Antibody Fv variants against a bacterial ABM domain-containing protein

An arginine stands beside a histidine at one end of a helical stretch rich in charged side chains. This stretch forms most of the site on the target, a bacterial ABM domain-containing protein, and the binder is an antibody Fv. All structures and binding outcomes here come from computation, not measurement.

Target sequence: MKESTAGFAVIYRWRLHPGKEAQFIEAWTRISELYLHRHGSLGSRLHRGPEGIWYSYAQWPDRAAREAAFSAGTLDRETGELMRSAIAETLPEIVLEPVVDLMVPTRQTKTES

Starting design: VH: QVQLQESGPGLVKPSETLSLTCTVSGFSDDFQEWHWVRQAPGKGLEWLGVIDFRGDATYNTPFTSRLTISVDTSKNQFSLKLSSVTAADTAVYYCARAFARSLDHWGQGTLVTVSS VL: EIVLTQSPDFQSVTPKEKVTITCRASQSVLQLLHWYQQKPDQSPKLLIKHITVLDSGIPSRFSGSGSGTDFTLTINSLEAEDAATYYCQQSQSSIWTFGQGTKLEIK

Backbone model:
């Protein structure tokens, strides 16, 4: 279990093409694993939200860590293309500053590197 | 394409260490998680553990004291060692690859018999 | 540990009939529930991933459904080659688990 504190959090939001939800979930899962294990992500969770909008909550040590991960280039080109092709609309991200963190550890985490 | 091949002794004496190697070819990306799963004769699948390319491993709870999984990225190999074996450890041992958290590629399996 | 309980343990089935196998998790596994097929003397084969997605090359007569803790594998028109043992598997927790298996045999 990582002991780093999340100083930067983001909610990403999408509308998906009808019938592309399973494709999106698989591709998102792979891409998020790569961010978690290779690029300093502190974890994320994908949510089915109201009005057909999908939400991903993501945590990072700070904004610079997130920017570095995104500028490192394509994580997995084919998977990234599958993820993008499932998206009908990308909504503006919502940037959050964590103030107090009392989250219970989740069971979707991988073996620590 | 990804291919996995288990190798190692098919017979191990009680109280000794079972040692297996999985050789991997056909990497499709720079992140890989490698799993060991076993199946006792006539029984179901039992997940043993996982290792990533950095050498960080997670073991199923009953095996934490006896099981070691390791990786040698220079040889595209990962290994399993299970110490202090008994007849209950007789099983077919599989290595497998995970992608997006499902096991999409499996080796052919190797039977290991624990017998005097 | 998340326990997966399959039902039934065994079923004798008739070709062309619809077959349903269930998997119940002791706690939520969200979307991370997968199904494997194992024929005698063969390695397991990924059948369905993330509840509903057929792996490449899997015939469309197979389908998966469910959410959270209750999941179903359906074979809509059974073929003789579908005689096998089927396992569900969760990857939500750091410790992965399989169901005990469901064996299908042809009558």
């Amino acid at each position: 279990m990582k002991e780093s504190t999340a100083g930067f959090a983001v909610i990403y939001r999408w509308r998906l093409h009808p019938g592309k939800e399973a494709q999106f979930i698989e591709a998102w899962t792979r891409i998020s694993e790569l961010y978690l294990h290779r690029h300093g992500s502190l974890g994320s969770r994908l949510h089915r939200g109201p009005e057909g909008i999908w939400y991903s909550y993501a945590q990072w040590p700070d904004r610079a860590a997130r920017e570095a991960a995104f500028s490192a280039g394509t994580l997995d080109r084919e998977t990234g293309e599958l993820m993008r092709s499932a998206i009908a609309e990308t909504l503006p991200e919502i940037v959050l500053e964590p103030v107090v963190d009392l989250m219970v550890p989740t069971r979707q985490t991988k073996t620590e590197s | 394409q990804v291919q996995l091949q288990e190798s190692g002794p098919g017979l191990v004496k009680p109280s000794e260490t079972l040692s297996l190697t999985c050789t991997v070819s056909g990497f499709s990306d720079d992140f890989q998680e490698w799993h060991w799963v076993r199946q006792a004769p006539g029984k179901g699948l039992e997940w043993l553990g996982v290792i990533d390319f950095r050498g960080d491993a997670t073991y199923n709870t009953p095996f934490t004291s006896r099981l070691t999984i390791s990786v040698d990225t220079s040889k595209n190999q990962f290994s399993l060692k299970l110490s202090s074996v008994t007849a209950a450890d007789t099983a077919v041992y599989y290595c497998a690859r995970a992608f997006a958290r499902s096991l999409d590629h499996w080796g052919q399996g190797t039977l290991v018999t624990v017998s005097s | 540990e998340i326990v997966l309980t399959q039902s039934p343990d065994f079923q004798s089935v008739t070709p062309k009939e619809k077959v349903t196998i269930t998997c119940r998790a002791s706690q939520s596994v969200l979307q991370l529930l997968h199904w494997y097929q194992q024929k005698p003397d063969q390695s397991p084969k990924l059948l369905i991933k993330h509840i509903t997605v057929l792996d490449s090359g899997i015939p469309s007569r197979f389908s998966g459904s469910g959410s959270g803790t209750d999941f179903t594998l359906t074979i809509n028109s059974l073929e003789a080659e579908d005689a096998a043992t089927y396992y569900c598997q969760q990857s939500q927790s750091s410790i992965w688990t399989f169901g005990q298996g469901t064996k299908l045999e042809i009558k």

Numbering is sequential along each chain and follows no antibody scheme. Each round makes one change to the current lead, which at first is the starting design.

Round 1 makes heavy-chain A100H in CDR-H3, where the alanine rests against target T29 and R30. The prediction is that A100H leaves the binder holding the target far less tightly. No reliable pose emerges, possibly because a ring cannot fit where the methyl group meets the helix. The alanine stays.

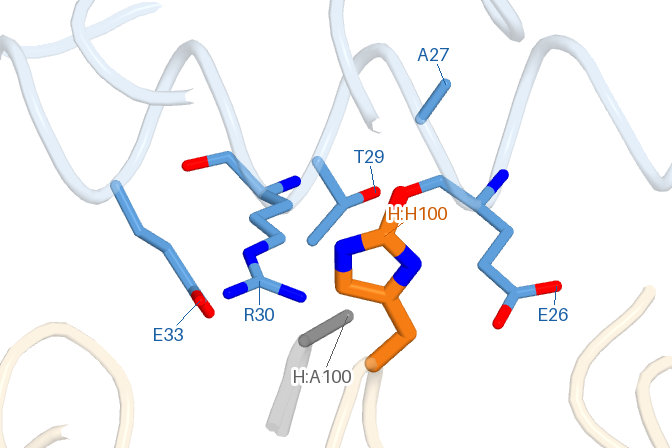
Heavy-chain A100H near target T29, R30 and E33, with the old side chain in gray, the new one in orange and target residues in blue. Here and below, any dashes link polar atoms that lie close in one sampled model; a bond that most other predictions lack is treated as absent in the text.

Round 2 makes heavy-chain R54D in CDR-H2. The arginine lies against target H37 and R38 and hydrogen-bonds to the H37 backbone. The R54D variant gains predicted affinity and becomes the current lead. The aspartate only grazes those two residues, and heavy-chain F53 loses its contact with target R38. The likely benefit is electrostatic, since a negative charge replaces a positive one beside the target's arginine.

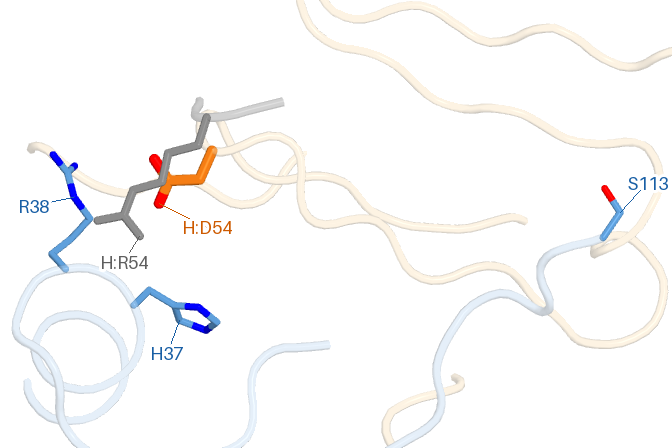
Heavy-chain R54D with target H37, R38 and S113.

Round 3 makes heavy-chain D30A in CDR-H1, where the aspartate has a backbone hydrogen bond to target R38. With D30A, the modelled complex stays about as stable as before. The alanine hardly reaches R38, which suggests that this contact contributes little. The change is not kept.

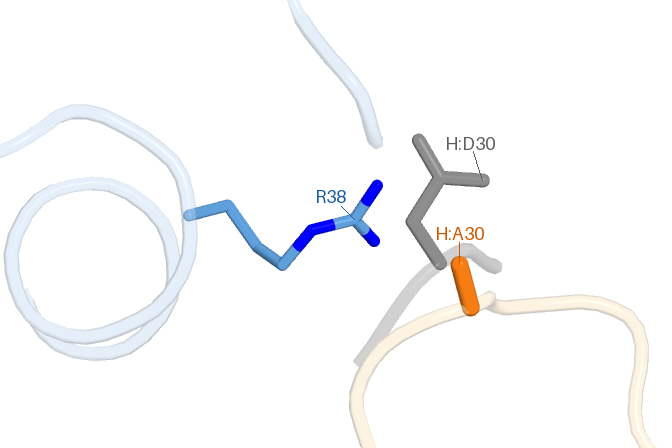
Heavy-chain D30A with target R38.

Round 4 looks at heavy-chain A100Q, again replacing the alanine that sits on target T29 and R30. The predicted call is sharply reduced binding, and the change is dropped. The binder cannot be placed with confidence. Flexible glutamine fares as poorly as histidine, so size is the likely problem.

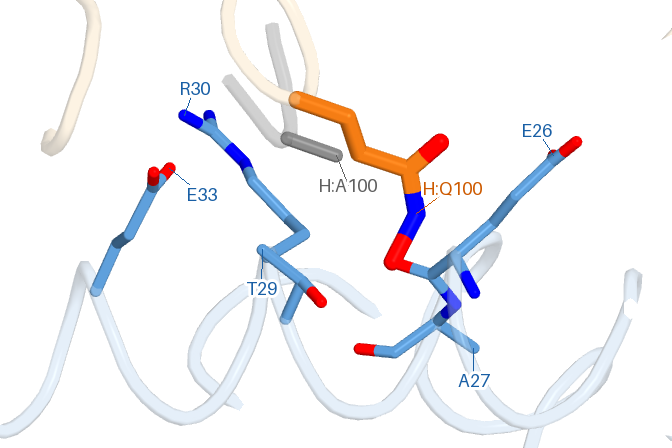
Heavy-chain A100Q with target T29, R30 and E33.

Round 5 makes heavy-chain F99H in CDR-H3, where the phenylalanine leans on target R30. F99H is expected to leave the binder attached less tightly, so the phenylalanine stays. Histidine still meets R30, but a smaller, more polar ring is probably a poorer partner for the long arginine side chain.

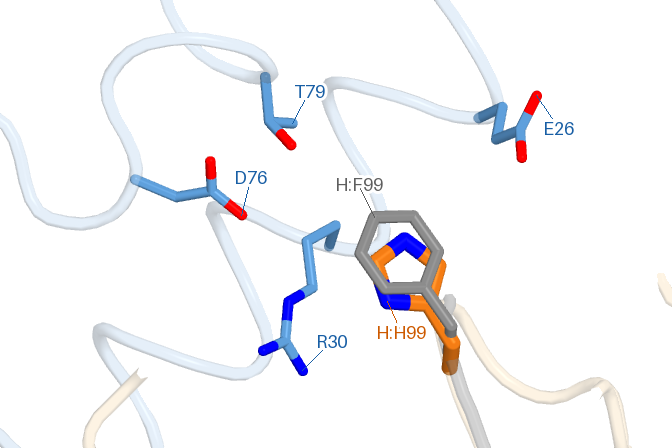
Heavy-chain F99H with target E26, R30, D76 and T79.

Round 6 makes light-chain S94Q in CDR-L3. The serine just brushes R107 and Q108 in the target's C-terminal tail. The S94Q variant keeps roughly the same predicted affinity and is not adopted. Glutamine lies against both residues and hydrogen-bonds to the backbone of target T109. These added contacts may count for little because holding a flexible tail still has a cost.

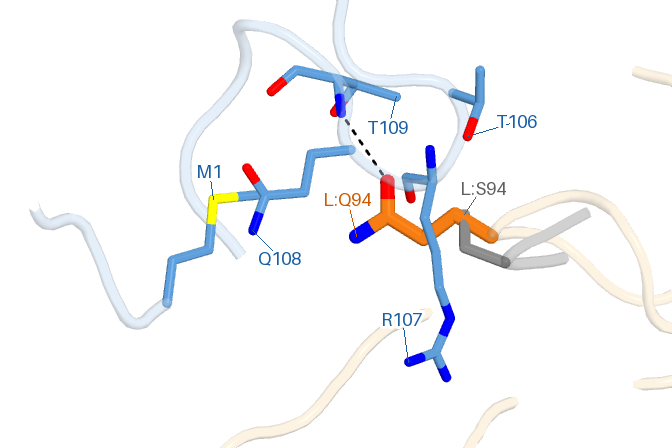
Light-chain S94Q with target R107, Q108 and T109.

Round 7 makes light-chain S94T, at the same serine on the fringe of target R107 and Q108. With S94T, the computed complex holds much as before, and the current lead stands. Threonine settles against Q108, and heavy-chain E33 gains a hydrogen bond to target H37, but these contacts bring no clear benefit.

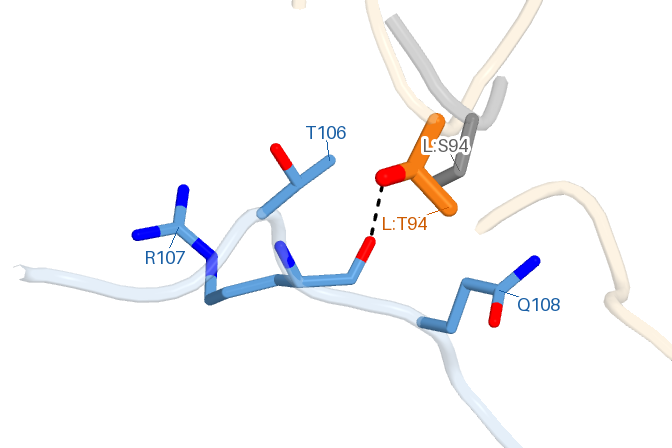
Light-chain S94T with target T106, R107 and Q108.

Round 8 looks at heavy-chain F99S, replacing the ring that lies on target R30. The prediction is greatly reduced binding, and the change is set aside. No dependable pose is found. Together with the milder loss for histidine, this suggests that the position needs a large, nonpolar surface.

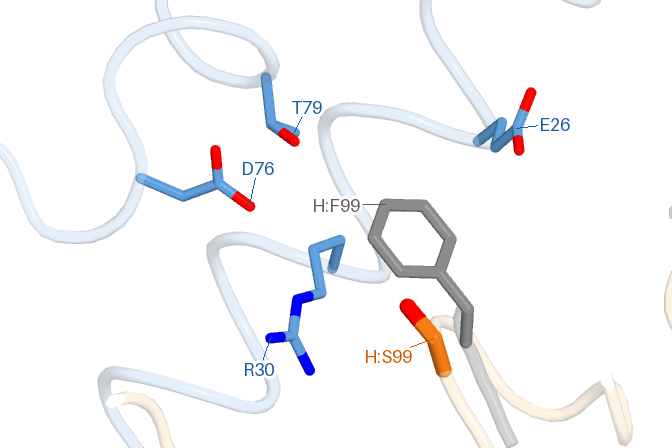
Heavy-chain F99S with target E26, R30, D76 and T79.

Round 9 makes heavy-chain R101N in CDR-H3. The arginine contacts target T29 and forms a salt bridge with target E33. As modelled, R101N leaves the binder gripping the target much less tightly, so the arginine stays. The variant has no trustworthy pose. Asparagine is short and neutral, so it probably gives up both the reach and the charge pairing.

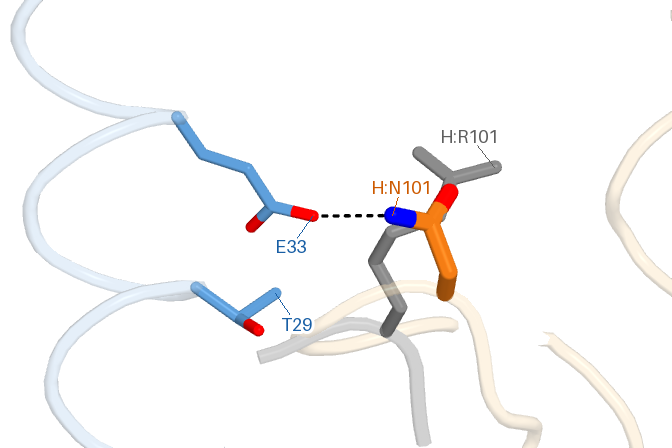
Heavy-chain R101N with target T29 and E33.

Round 10 makes heavy-chain R101G, replacing the same partner of target T29 and E33. The R101G variant loses predicted affinity and is not kept. Glycine retains only a marginal contact with target E33, so the missing salt bridge is again a likely cause. The contacts do not explain why glycine costs less than asparagine.

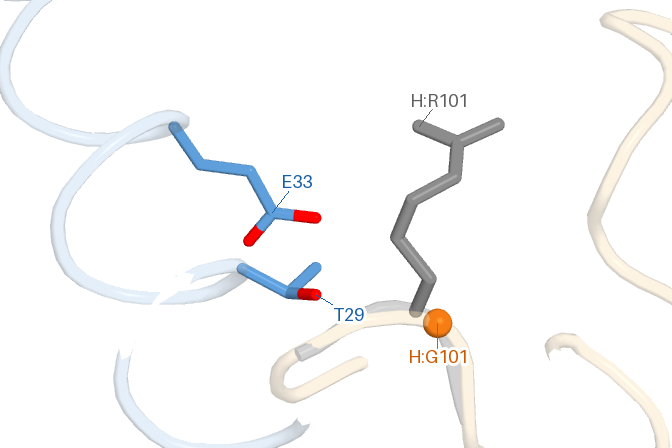
Heavy-chain R101G with target T29 and E33.

Round 11 makes light-chain Q31W in CDR-L1, where the glutamine sits against target I25. Owing to Q31W, the modelled complex weakens greatly, and the glutamine stays. No convincing bound arrangement appears. Although isoleucine is a hydrophobic neighbor, tryptophan may be too bulky for the space beside it.

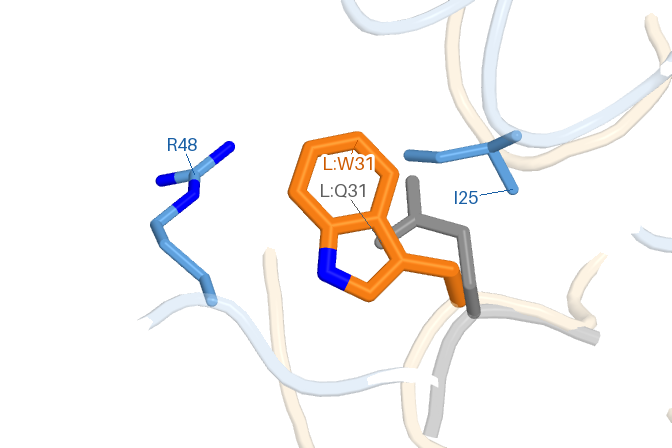
Light-chain Q31W with target I25 and R48.

Round 12 looks at light-chain Q31F, at the same glutamine on target I25. The predicted call is reduced binding, and the change is dropped. Phenylalanine keeps the contact with I25 and costs less than tryptophan. That order fits a spot where rigid rings sit poorly, and more so as they grow.

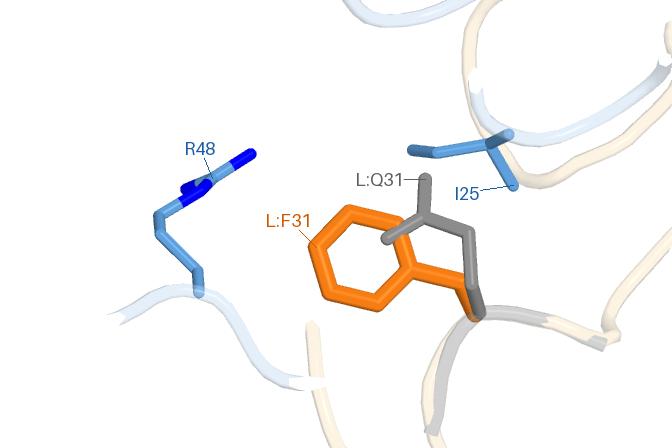
Light-chain Q31F with target I25 and R48.

Round 13 makes light-chain K49N in the framework, where the lysine lies against target E26 and forms a salt bridge with it. K49N is predicted to leave the binder far less tightly bound, so the lysine stays. The pose becomes uncertain, probably because a short, neutral amide cannot stand in for the charge that pairs with the glutamate.

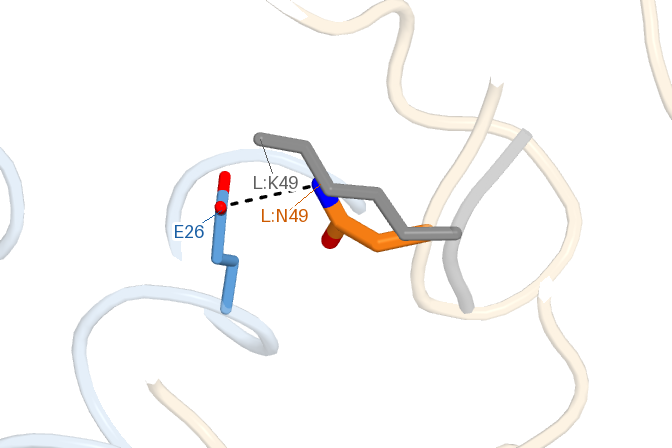
Light-chain K49N with target E26.

Round 14 makes heavy-chain F31Y in CDR-H1. The phenylalanine touches target L34, H37 and R38 and has a backbone hydrogen bond to target R30. The F31Y variant gains computed affinity and becomes the current lead, with heavy-chain R54D retained. Tyrosine keeps all of these contacts except the one with L34. Its hydroxyl may suit the polar surroundings, but no new contact accounts for the gain.

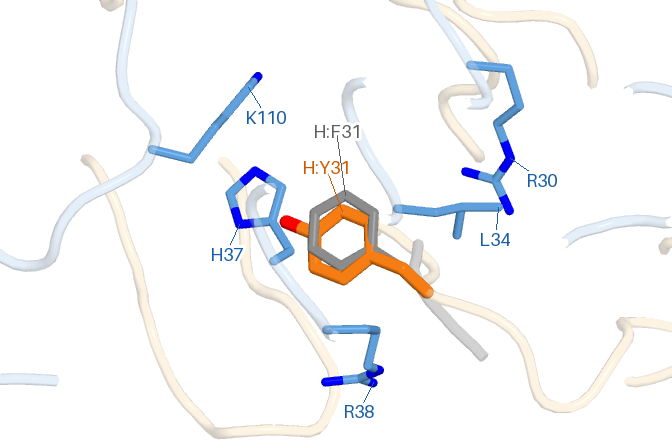
Heavy-chain F31Y with target R30, L34, H37 and R38.

Round 15 makes light-chain S91G in CDR-L3, at a serine with no lasting target contact. With S91G, the complex is expected to hold about as well as before, and the change is not carried forward. Glycine makes no consistent contact either, which probably explains the result, although heavy-chain A100 loses a backbone hydrogen bond to target E33.

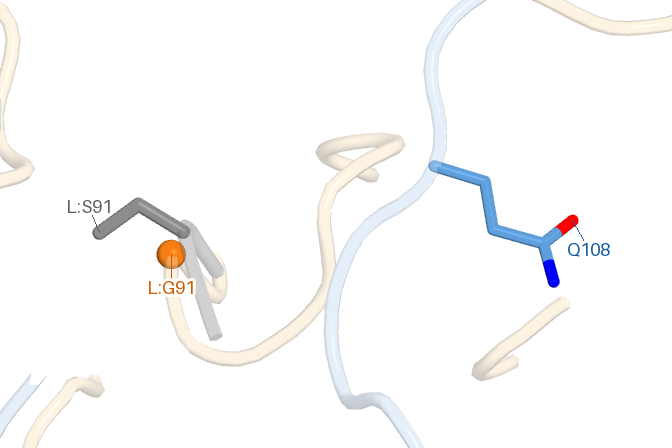
Light-chain S91G with target Q108.

Round 16 looks at light-chain V53L in CDR-L2, where the valine touches target A22. The predicted call is enhanced binding, and the variant becomes the current lead. Leucine reaches target E26 as well as A22. Elsewhere, light-chain H50 gains contact with target I25, and heavy-chain D30 picks up a backbone hydrogen bond to target R38. The longer side chain likely fills space along the helix that valine leaves open.

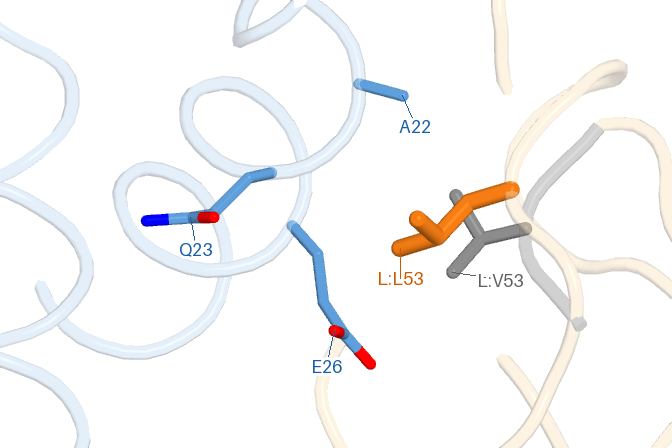
Light-chain V53L with target A22, Q23 and E26.

Round 17 makes light-chain S94R, where the serine now only skims target Q108. The S94R variant keeps about the same predicted affinity and is not adopted. Arginine lies along target R107 and Q108, while heavy-chain E33 comes close to the like-charged target E33. Repulsion could offset the added contact, but the results for glutamine and threonine suggest that this position simply matters little.

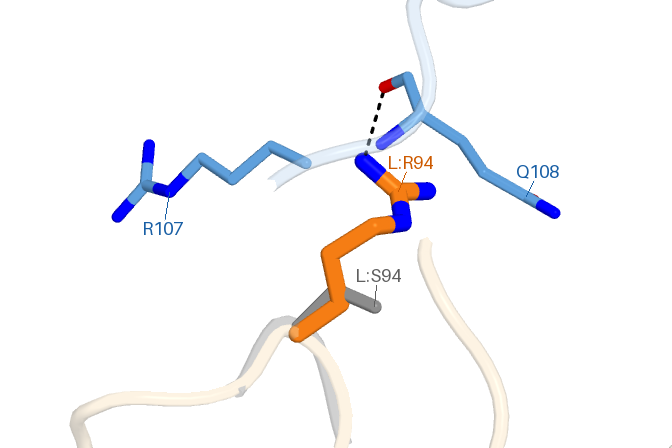
Light-chain S94R with target R107 and Q108.

The best design overall is the lead from round 16, carrying heavy-chain R54D, heavy-chain F31Y and light-chain V53L. It is predicted to bind far better than the starting design, and its interface is modelled with confidence.

Final design: VH: QVQLQESGPGLVKPSETLSLTCTVSGFSDDYQEWHWVRQAPGKGLEWLGVIDFDGDATYNTPFTSRLTISVDTSKNQFSLKLSSVTAADTAVYYCARAFARSLDHWGQGTLVTVSS VL: EIVLTQSPDFQSVTPKEKVTITCRASQSVLQLLHWYQQKPDQSPKLLIKHITLLDSGIPSRFSGSGSGTDFTLTINSLEAEDAATYYCQQSQSSIWTFGQGTKLEIK

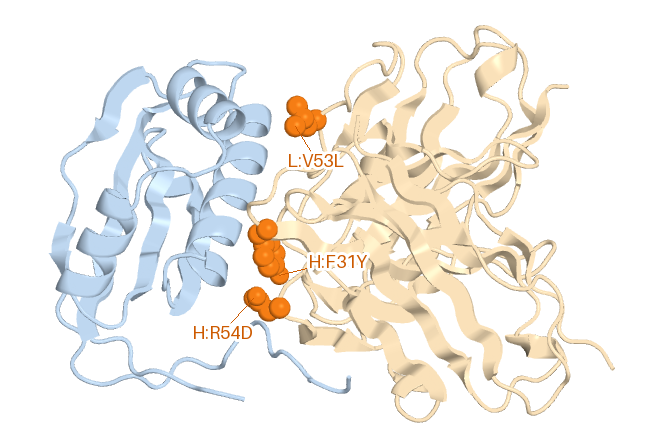
The whole final complex, with the target in pale blue, the binder in pale orange and the side chains that differ from the start as orange spheres.

The predictions favor a binder that follows the target's helical surface from A22 to R38 and complements its charges. Target E26 calls for a positive partner, supplied by light-chain K49. Near target R38, aspartate is favored over arginine at heavy-chain position 54, and it forms a salt bridge with R38 in the final model. Heavy-chain R101 is preferred to asparagine or glycine opposite target E33. Charge pairing may be only part of its role, since the final model shows a backbone hydrogen bond in place of that salt bridge and puts the arginine near the like-charged target R107.

The predictions also favor closely matched sizes. The small heavy-chain A100 suits target T29 and R30, with the nonpolar ring of heavy-chain F99 alongside on R30. Tyrosine is preferred at heavy-chain position 31, against target H37 and R38, and leucine at light-chain position 53, against target A22 and E26. Glutamine does best of the residues tried at light-chain position 31, beside target I25.

The changes to avoid are added bulk at heavy-chain A100, aromatic rings at light-chain Q31, smaller polar residues at heavy-chain F99, and loss of the long basic side chains at heavy-chain R101 and light-chain K49. Heavy-chain D30 and light-chain S91 tolerate the changes tried, and extra contact between light-chain position 94 and the target's tail brings no predicted gain.